# Nanobody design against an Erysipelotrichaceae DUF1653 protein

The nanobody covers a patch of strands and loops on the DUF1653 domain-containing protein from Erysipelotrichaceae, where hydrophobic side chains lie among arginines and exposed backbone. All structures and outcomes described here are computed, not measured.

Target: MDREIIAGKLYRHFKGNVYLIDGIGMDADNNAQVVLYRDVRQPNRTWVRSYDEFISEVDREKYPDVKQHYRFEEIPGVDESNIGKACLGCRKILQCLEIEESGCQYSMA

Starting nanobody: QVQLVESGGGLVRPGGSLRLSCAASGSITRFLEMGWYRQAPGKQRELVARIFSDGIIYYADSVKGRFTISRDNAKNAVYLQMNSLKPEDTAVYYCNALVLGNSIKDYWGQGTQVTVSS

Predicted starting complex, target first:
């Protein structure tokens, strides 16, 4: 079952962690799509995962009690486009999730 | 600016119960989630429970079935009902809120001590 993953939106992993989607890319060697994302509480580490693995369902044999259908599900009601765009536009990706007072021009790593 | 204030900690015997409260105040734009973490001496801070704005709840495996997180919409507060307490639950418990605005910001309370001892 295909899903569309959208950059700038927040996703909840079935174990409860919250991730920001930085972007959708292509592996230059094999043309497979990849998802770039970060844990909102550990913004200094960027994860890369194949698109197909990112959209996959929870393994019900291993996790029979999990309510969430997909391993990552979009968190509803979040202004999805501005968060991701602001982070990428600032080029201070390690500090993006904490830029509040002066915007990108005045935030320091 | 968001300020979080915990209450309800204390000393309790094994098998007892406590109810922690966390009240949020200040300019609150939008919570993504609120929750509880704990830190025992010499250990890393760990997640206990969180409740998302859409009502989805997550518990750490070590507290499932014993602890219950809930929200009071009218009081802008989150609670942790802690039953069947064990000595290994002894820790400082911190309220946490993840707040959504132009950026995502992580707020922490000062902590409340929970001690489970005979």
């Amino acid at each position: 079952m295909d899903r569309e993953i959208i950059a700038g939106k927040l996703y909840r992993h079935f174990k409860g962690n919250v991730y920001l989607i930085d972007g959708i890319g292509m592996d230059a060697d094999n043309n497979a799509q990849v998802v770039l994302y970060r844990d909102v509480r550990q913004p200094n580490r960027t994860w890369v995962r194949s698109y197909d693995e990112f959209i996959s369902e929870v393994d019900r044999e291993k996790y029979p009690d999990v309510k969430q259908h997909y391993r990552f599900e979009e968190i509803p009601g979040v202004d999805e486009s501005n968060i991701g765009k602001a982070c990428l536009g600032c080029r201070k990706i390690l500090q993006c999730l904490e830029i509040e007072e002066s915007g990108c021009q005045y935030s320091m790593a | 600016q968001v300020q979080l204030v915990e209450s309800g900690g204390g000393l309790v015997r094994p098998g007892g119960s406590l109810r922690l409260s966390c009240a949020a105040s200040g300019s609150i734009t939008r919570f993504l989630e609120m929750g509880w973490y704990r830190q025992a001496p010499g250990k890393q801070r760990e997640l206990v429970a969180r409740i998302f704005s859409d009502g989805i709840i997550y518990y750490a495996d070590s507290v499932k079935g014993r602890f219950t997180i809930s929200r009071d919409n009218a009081k802008n507060a989150v609670y942790l009902q802690m039953n069947s307490l064990k000595p290994e639950d002894t820790a400082v418990y911190y309220c946490n809120a993840l707040v959504l605005g132009n950026s995502i910001k992580d707020y922490w309370g000062q902590g409340t001590q929970v001690t489970v001892s005979s």

Numbering runs sequentially along each chain, with no antibody scheme. The binder's CDR2 meets target Arg12, Lys15, Gly16 and Val18, while CDR1 and CDR3 share Leu10 and Arg41 and reach Val40, Ile75 and Val78 between them. Every change is in the binder, and each mutant is built on and compared with the running best.

## Leu32Ile

Leu32 in CDR1 packs against target Leu10, Val18 and Ile75. With isoleucine, the modelled interaction gets stronger, and this mutant becomes the running best. Ile32 keeps Leu10 and Ile75 but lets go of Val18, so the gain may reflect how its branched shape fits.

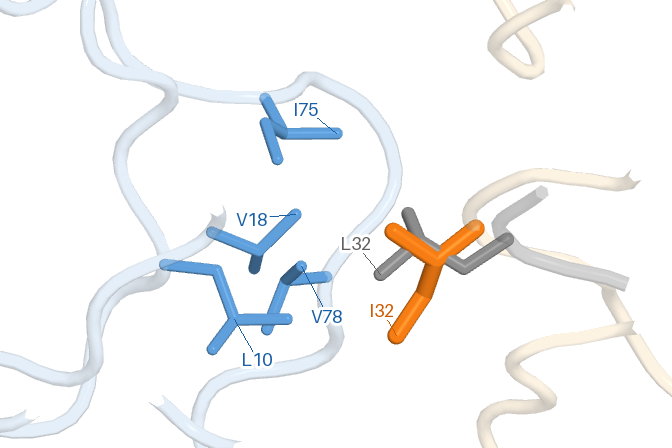
Leu32Ile beside Leu10, Val18 and Ile75, with the old side chain gray, the new one orange and target residues blue. The close-ups each come from a single predicted structure, whose polar contacts are dashed; a bond that most other predictions lack is treated as absent in the text.

## Ile104Tyr

Ile104 in CDR3 rests on target Leu10. The tyrosine mutant ranks worse and is dropped. Its ring reaches further, adding target Leu20, Val40 and Leu97, so a wider reach is not enough. A compact aliphatic group may suit this spot better.

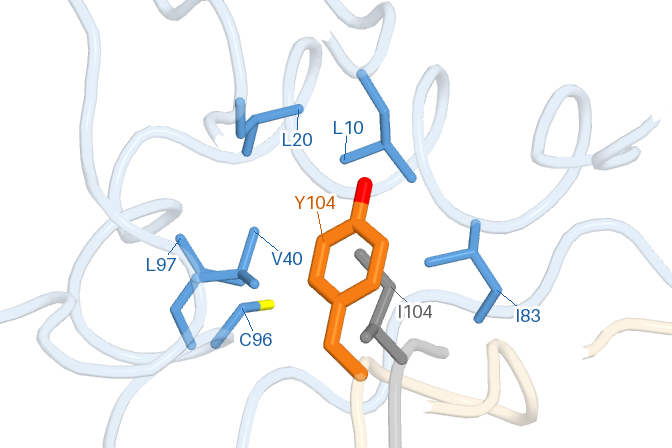
Ile104Tyr with target Leu10, Leu20, Val40 and Leu97.

## Lys105Ser

Lys105 in CDR3 lies against target Glu98. Serine is predicted to be neutral and is not kept. It has no steady target contact, which suggests that the lysine contributes little.

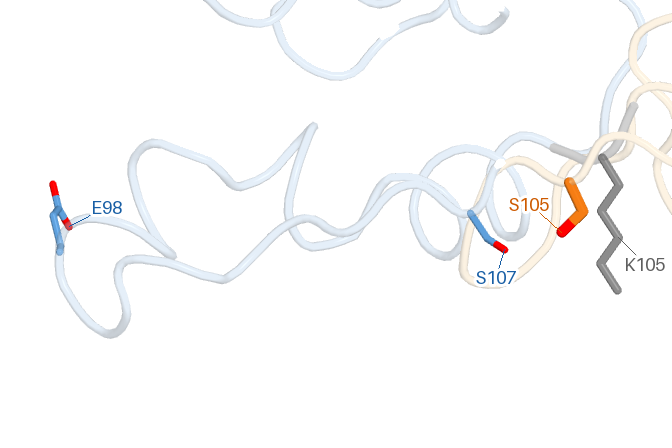
Lys105Ser near target Glu98 and Ser107.

## Glu33Arg

Glu33 in CDR1 forms a salt bridge with target Arg41. Reversing its charge is predicted to be deleterious, so glutamate stays. Arg33 hydrogen-bonds to the target's Gly16 backbone but sits close to Arg41, which also loses its packing with binder Leu98. Trading attraction for repulsion is the likely cost.

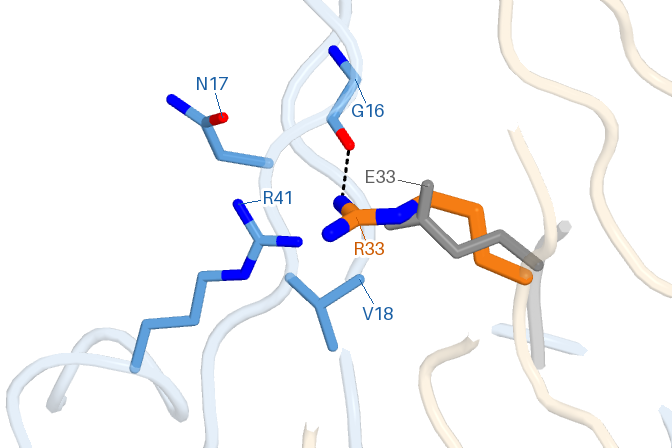
Glu33Arg with target Gly16 and Arg41.

## Arg50Glu

Arg50 in CDR2 hydrogen-bonds to the backbone of target Gly16, close to the like charge of Arg41. With glutamate the modelled interface deteriorates, and the change is discarded. Glu50 only packs on Gly16, although binder Tyr58 gains a hydrogen bond to target Gln68. The backbone bond, for which a carboxylate cannot supply a hydrogen, seems to outweigh any repulsion.

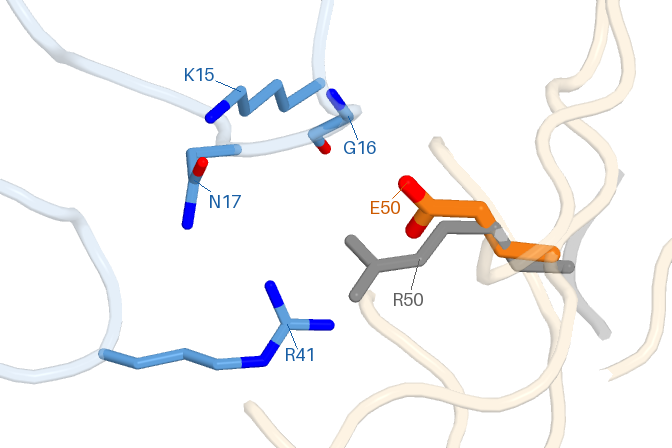
Arg50Glu with target Gly16, Asn17 and Arg41.

## Leu100Phe and Asn102Gly

In CDR3, Leu100 touches target Val78 and Ile83, while Asn102 has no steady partner. The double mutant ranks about the same, leaving the running best in place. Phe100 keeps the leucine's contacts and adds target Asn82, which Gly102 just grazes. This edge of the interface appears tolerant.

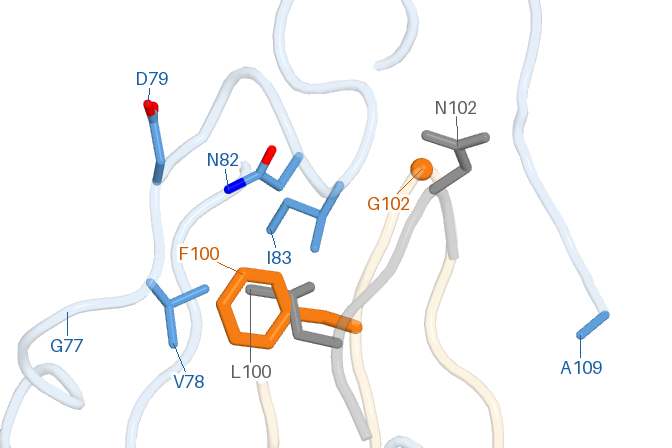
Leu100Phe and Asn102Gly near target Val78, Asn82 and Ile83.

## Phe52Val and Ile56Ala

Phe52 in CDR2 lies across target Arg12, Gly16, Val18 and Ile75, and Ile56 also leans on Arg12. This mutant is expected to be a weaker binder and is set aside. Val52 only brushes Arg12 and Ile75, while Ala56 still meets Arg12. The pose shifts: binder Tyr58 trades its hydrogen bond to the target's Phe14 backbone for one to Arg12, and binder Leu98 and Leu100 leave Val18 and Val78, respectively. Lost bulk is a plausible cause, though the two changes cannot be separated.

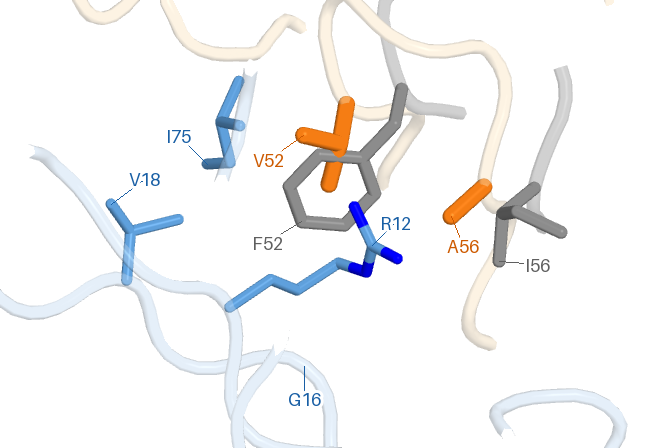
Phe52Val and Ile56Ala with target Arg12, Gly16, Val18 and Ile75.

## Leu98Gly

Leu98 in CDR3 packs against target Val18, Val40 and Arg41. The glycine mutant ranks far worse and is rejected. No reliable pose emerges, probably because glycine removes central hydrophobic packing and may also loosen the loop.

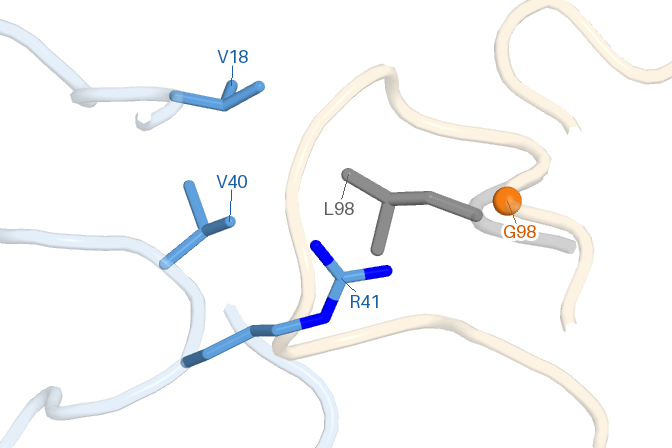
Leu98Gly, laid onto the earlier design's pose, with target Val18, Val40 and Arg41.

## Phe52Ser

Serine replaces the ring that covers target Arg12, Gly16, Val18 and Ile75. The modelled interaction gets much weaker, so Phe52 stays. The mutant cannot be placed with confidence, and a small polar group presumably leaves this patch uncovered.

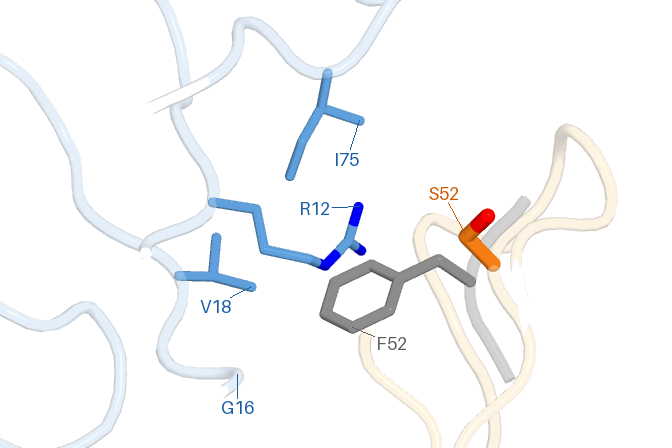
Phe52Ser with target Arg12, Gly16, Val18 and Ile75.

## Phe52Asp

Aspartate brings a negative charge to the same ring's place on target Arg12, Gly16, Val18 and Ile75. The change is predicted to be strongly deleterious and is dropped. No dependable pose results. Any attraction to Arg12 apparently cannot replace the ring's packing.

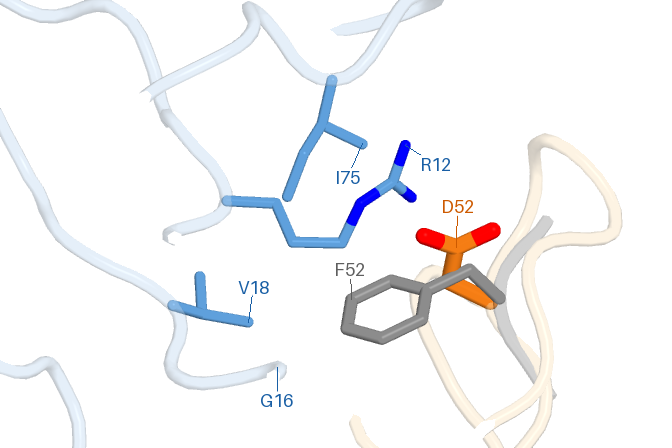
Phe52Asp, laid onto the earlier design's pose, with target Arg12, Gly16, Val18 and Ile75.

## Phe31Ile and Ser103Met

Phe31 in CDR1 has no steady target contact, and Ser103 in CDR3 only skims target Ser107. The modelled interface improves, and both changes enter the running best. Ile31 also lacks a steady partner and Met103 just reaches target Cys96, but binder Arg30 gains a hydrogen bond to the target's Pro76 backbone. The benefit may be indirect and cannot be assigned to either change.

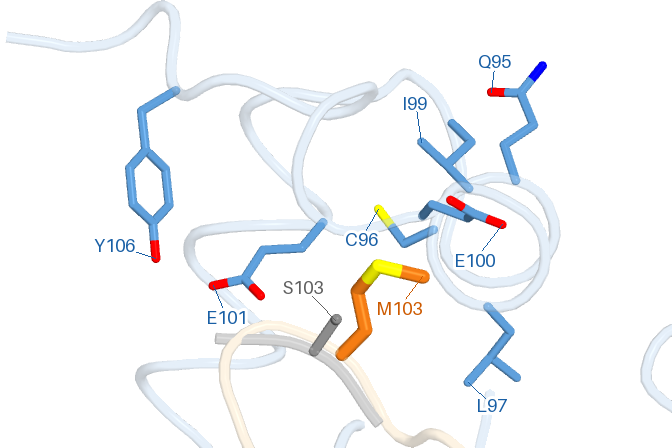
Ser103Met near target Gln95, Cys96 and Leu97.

## Arg50Trp and Asp106Ser

Arg50 bonds to the target's Gly16 backbone, and Asp106 in CDR3 packs and forms a salt bridge with target Arg41. Replacing both ranks worse, and neither change is kept. Trp50 rests on Gly16 and Asn17 without the hydrogen bond, Ser106 hardly reaches Arg41, and binder Tyr58 loses its bond to the Phe14 backbone. Any of these polar losses could be responsible.

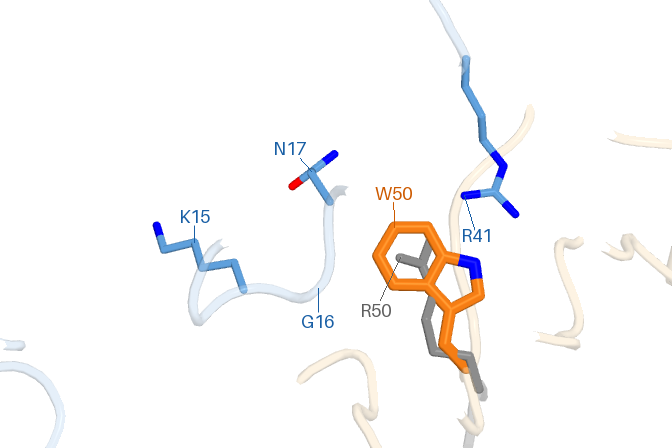
Arg50Trp with target Gly16, Asn17 and Arg41.

## Phe52Trp and Tyr58Glu

Phe52 covers target Arg12, Gly16 and Val18. Tyr58, also in CDR2, lies along Arg12, Phe14, Lys15 and Gly16 and hydrogen-bonds to the Phe14 backbone. The mutant is expected to be a much weaker binder and is discarded. It adopts a different pose, with Trp52 on target Val18, Val40 and Arg41 and no steady contact from Glu58. Together, the changes seem to undo CDR2's hold around Arg12.

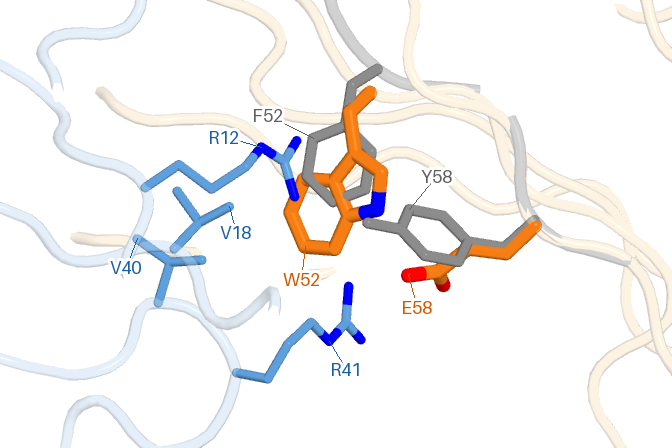
Phe52Trp and Tyr58Glu with target Arg12, Val18, Val40 and Arg41, the old binder laid onto the new pose.

## Phe52Met

Methionine offers a flexible hydrophobic chain in place of the ring on target Arg12, Gly16 and Val18. It ranks far worse, and phenylalanine remains. No convincing pose is found, suggesting that this spot needs a particular shape as well as hydrophobicity.

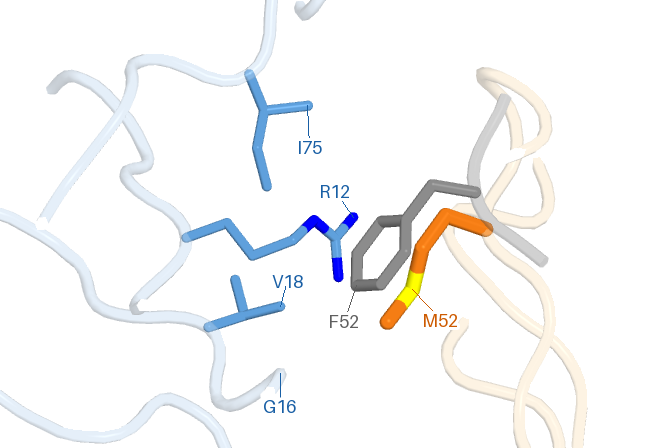
Phe52Met with target Arg12, Gly16, Val18 and Ile75.

## Asn102Gly

Asn102, which has no steady target contact, now changes alone. The modelled interaction is essentially unchanged, and so the running best stands. Glycine finds no partner either, consistent with a position outside the working interface.

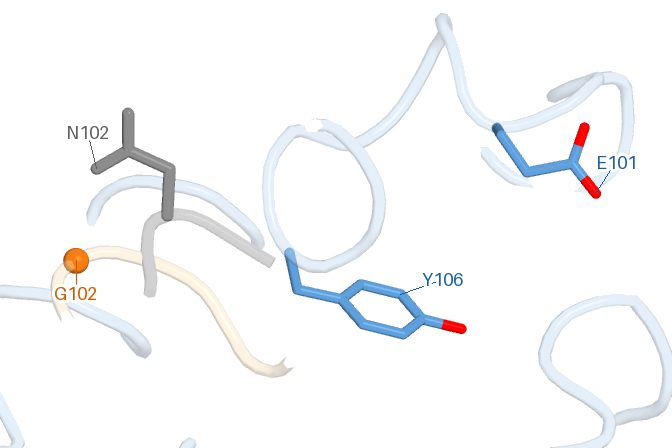
Asn102Gly near target Glu101 and Tyr106.

## Arg30Tyr and Phe52Met

Arg30 in CDR1 hydrogen-bonds to the backbone of target Pro76 and Gly77, while Phe52 sits on Arg12, Gly16 and Val18. The modelled interface deteriorates sharply, and the pair is rejected. Tyr30 keeps the Pro76 bond and packs on Gly77 and Val78. Met52 misses Gly16, and binder Tyr58 loses its Phe14 bond, although binder Arg50 and Asp54 gain packing on Gly16 and Pro76, respectively. Phe52Met alone could account for the decline, leaving the effect of Tyr30 uncertain.

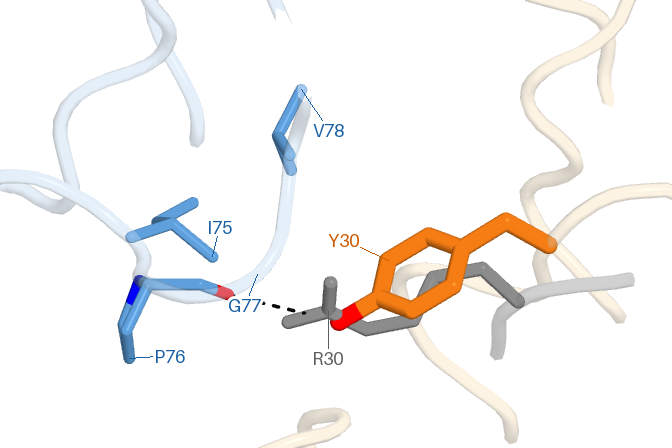
Arg30Tyr with target Pro76, Gly77 and Val78.

## Glu33Asp

Glu33, salt-bridged to target Arg41, is shortened by one carbon. This is predicted to be beneficial and is carried into the running best. Asp33 keeps the salt bridge as the pose shifts and binder Ile104 leaves target Ile83. The shorter acid may hold the charge pair in a better geometry, though the contacts do not establish this.

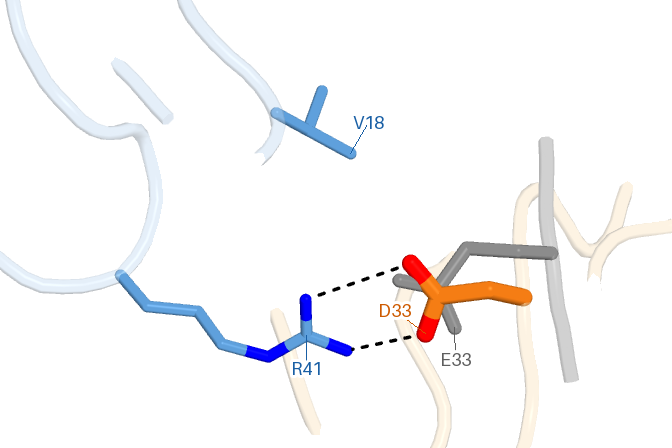
Glu33Asp with target Val18 and Arg41.

## Phe52Trp

Tryptophan, this time alone, enlarges the ring on target Arg12, Gly16 and Val18. The modelled interaction becomes far weaker, so the change is dropped. Trp52 keeps Arg12 and Gly16 but loses Val18, and in the shifted pose binder Tyr58 no longer packs on Arg12, Phe14 or Gly16. The larger ring appears to displace its neighbour.

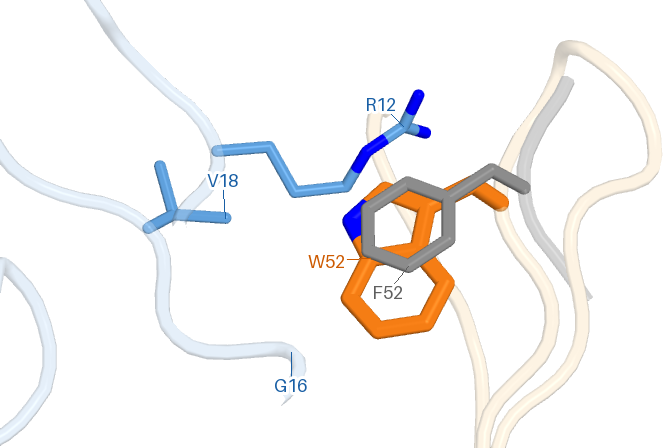
Phe52Trp with target Arg12, Gly16 and Val18.

## Arg30Ile and Tyr58Leu

Arg30 bonds to the backbone of target Pro76 and Gly77, and Tyr58 to that of Phe14 while packing on the surrounding turn. The mutant ranks worse and is not adopted. Ile30 only grazes target Gly77, Val78 and Asn82, and Leu58 makes faint contact with Phe14, Lys15 and Gly16. The pose shifts, bringing binder Asp54 against Pro76. Neither new side chain can hydrogen-bond, a likely cost that cannot be divided between them.

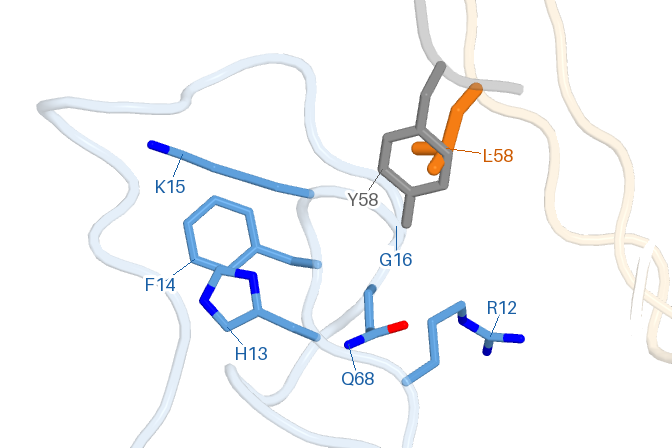
Tyr58Leu with target Arg12, Phe14, Lys15 and Gly16.

## What the predictions favor on this target

The best design carries Phe31Ile, Leu32Ile, Glu33Asp and Ser103Met. It ranks far better than the start, with a predicted interface of moderate confidence.

Final nanobody: QVQLVESGGGLVRPGGSLRLSCAASGSITRIIDMGWYRQAPGKQRELVARIFSDGIIYYADSVKGRFTISRDNAKNAVYLQMNSLKPEDTAVYYCNALVLGNMIKDYWGQGTQVTVSS

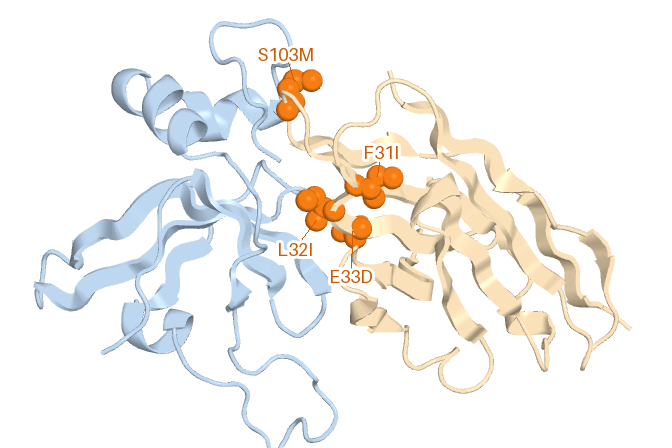
The final complex, with the target pale blue, the binder pale orange and side chains that differ from the start as orange spheres.

The predictions favor phenylalanine at binder position 52, over target Arg12, Gly16 and Val18, and leucine at 98, against Val18, Val40 and Arg41. Isoleucine suits position 32, on target Ile75, and position 104, on Leu10 and Val40.

Around this core, target Arg41 favors an acid at binder position 33, preferably aspartate. Binder Asp106 and Asn96 also engage it, and Asp54 pairs with target Arg12, though none of these is tested alone. Exposed target backbone appears to want hydrogen-bond donors: binder Arg50 for Gly16 and, on evidence from paired changes, Tyr58 for Phe14 and Arg30 for Pro76 and Gly77.

Binder positions 100, 102 and 105 look tolerant. The predictions argue against smaller, polar, flexible or larger replacements for Phe52, glycine at 98, tyrosine at 104, a positive charge at 33, and giving up backbone hydrogen bonds for packing alone.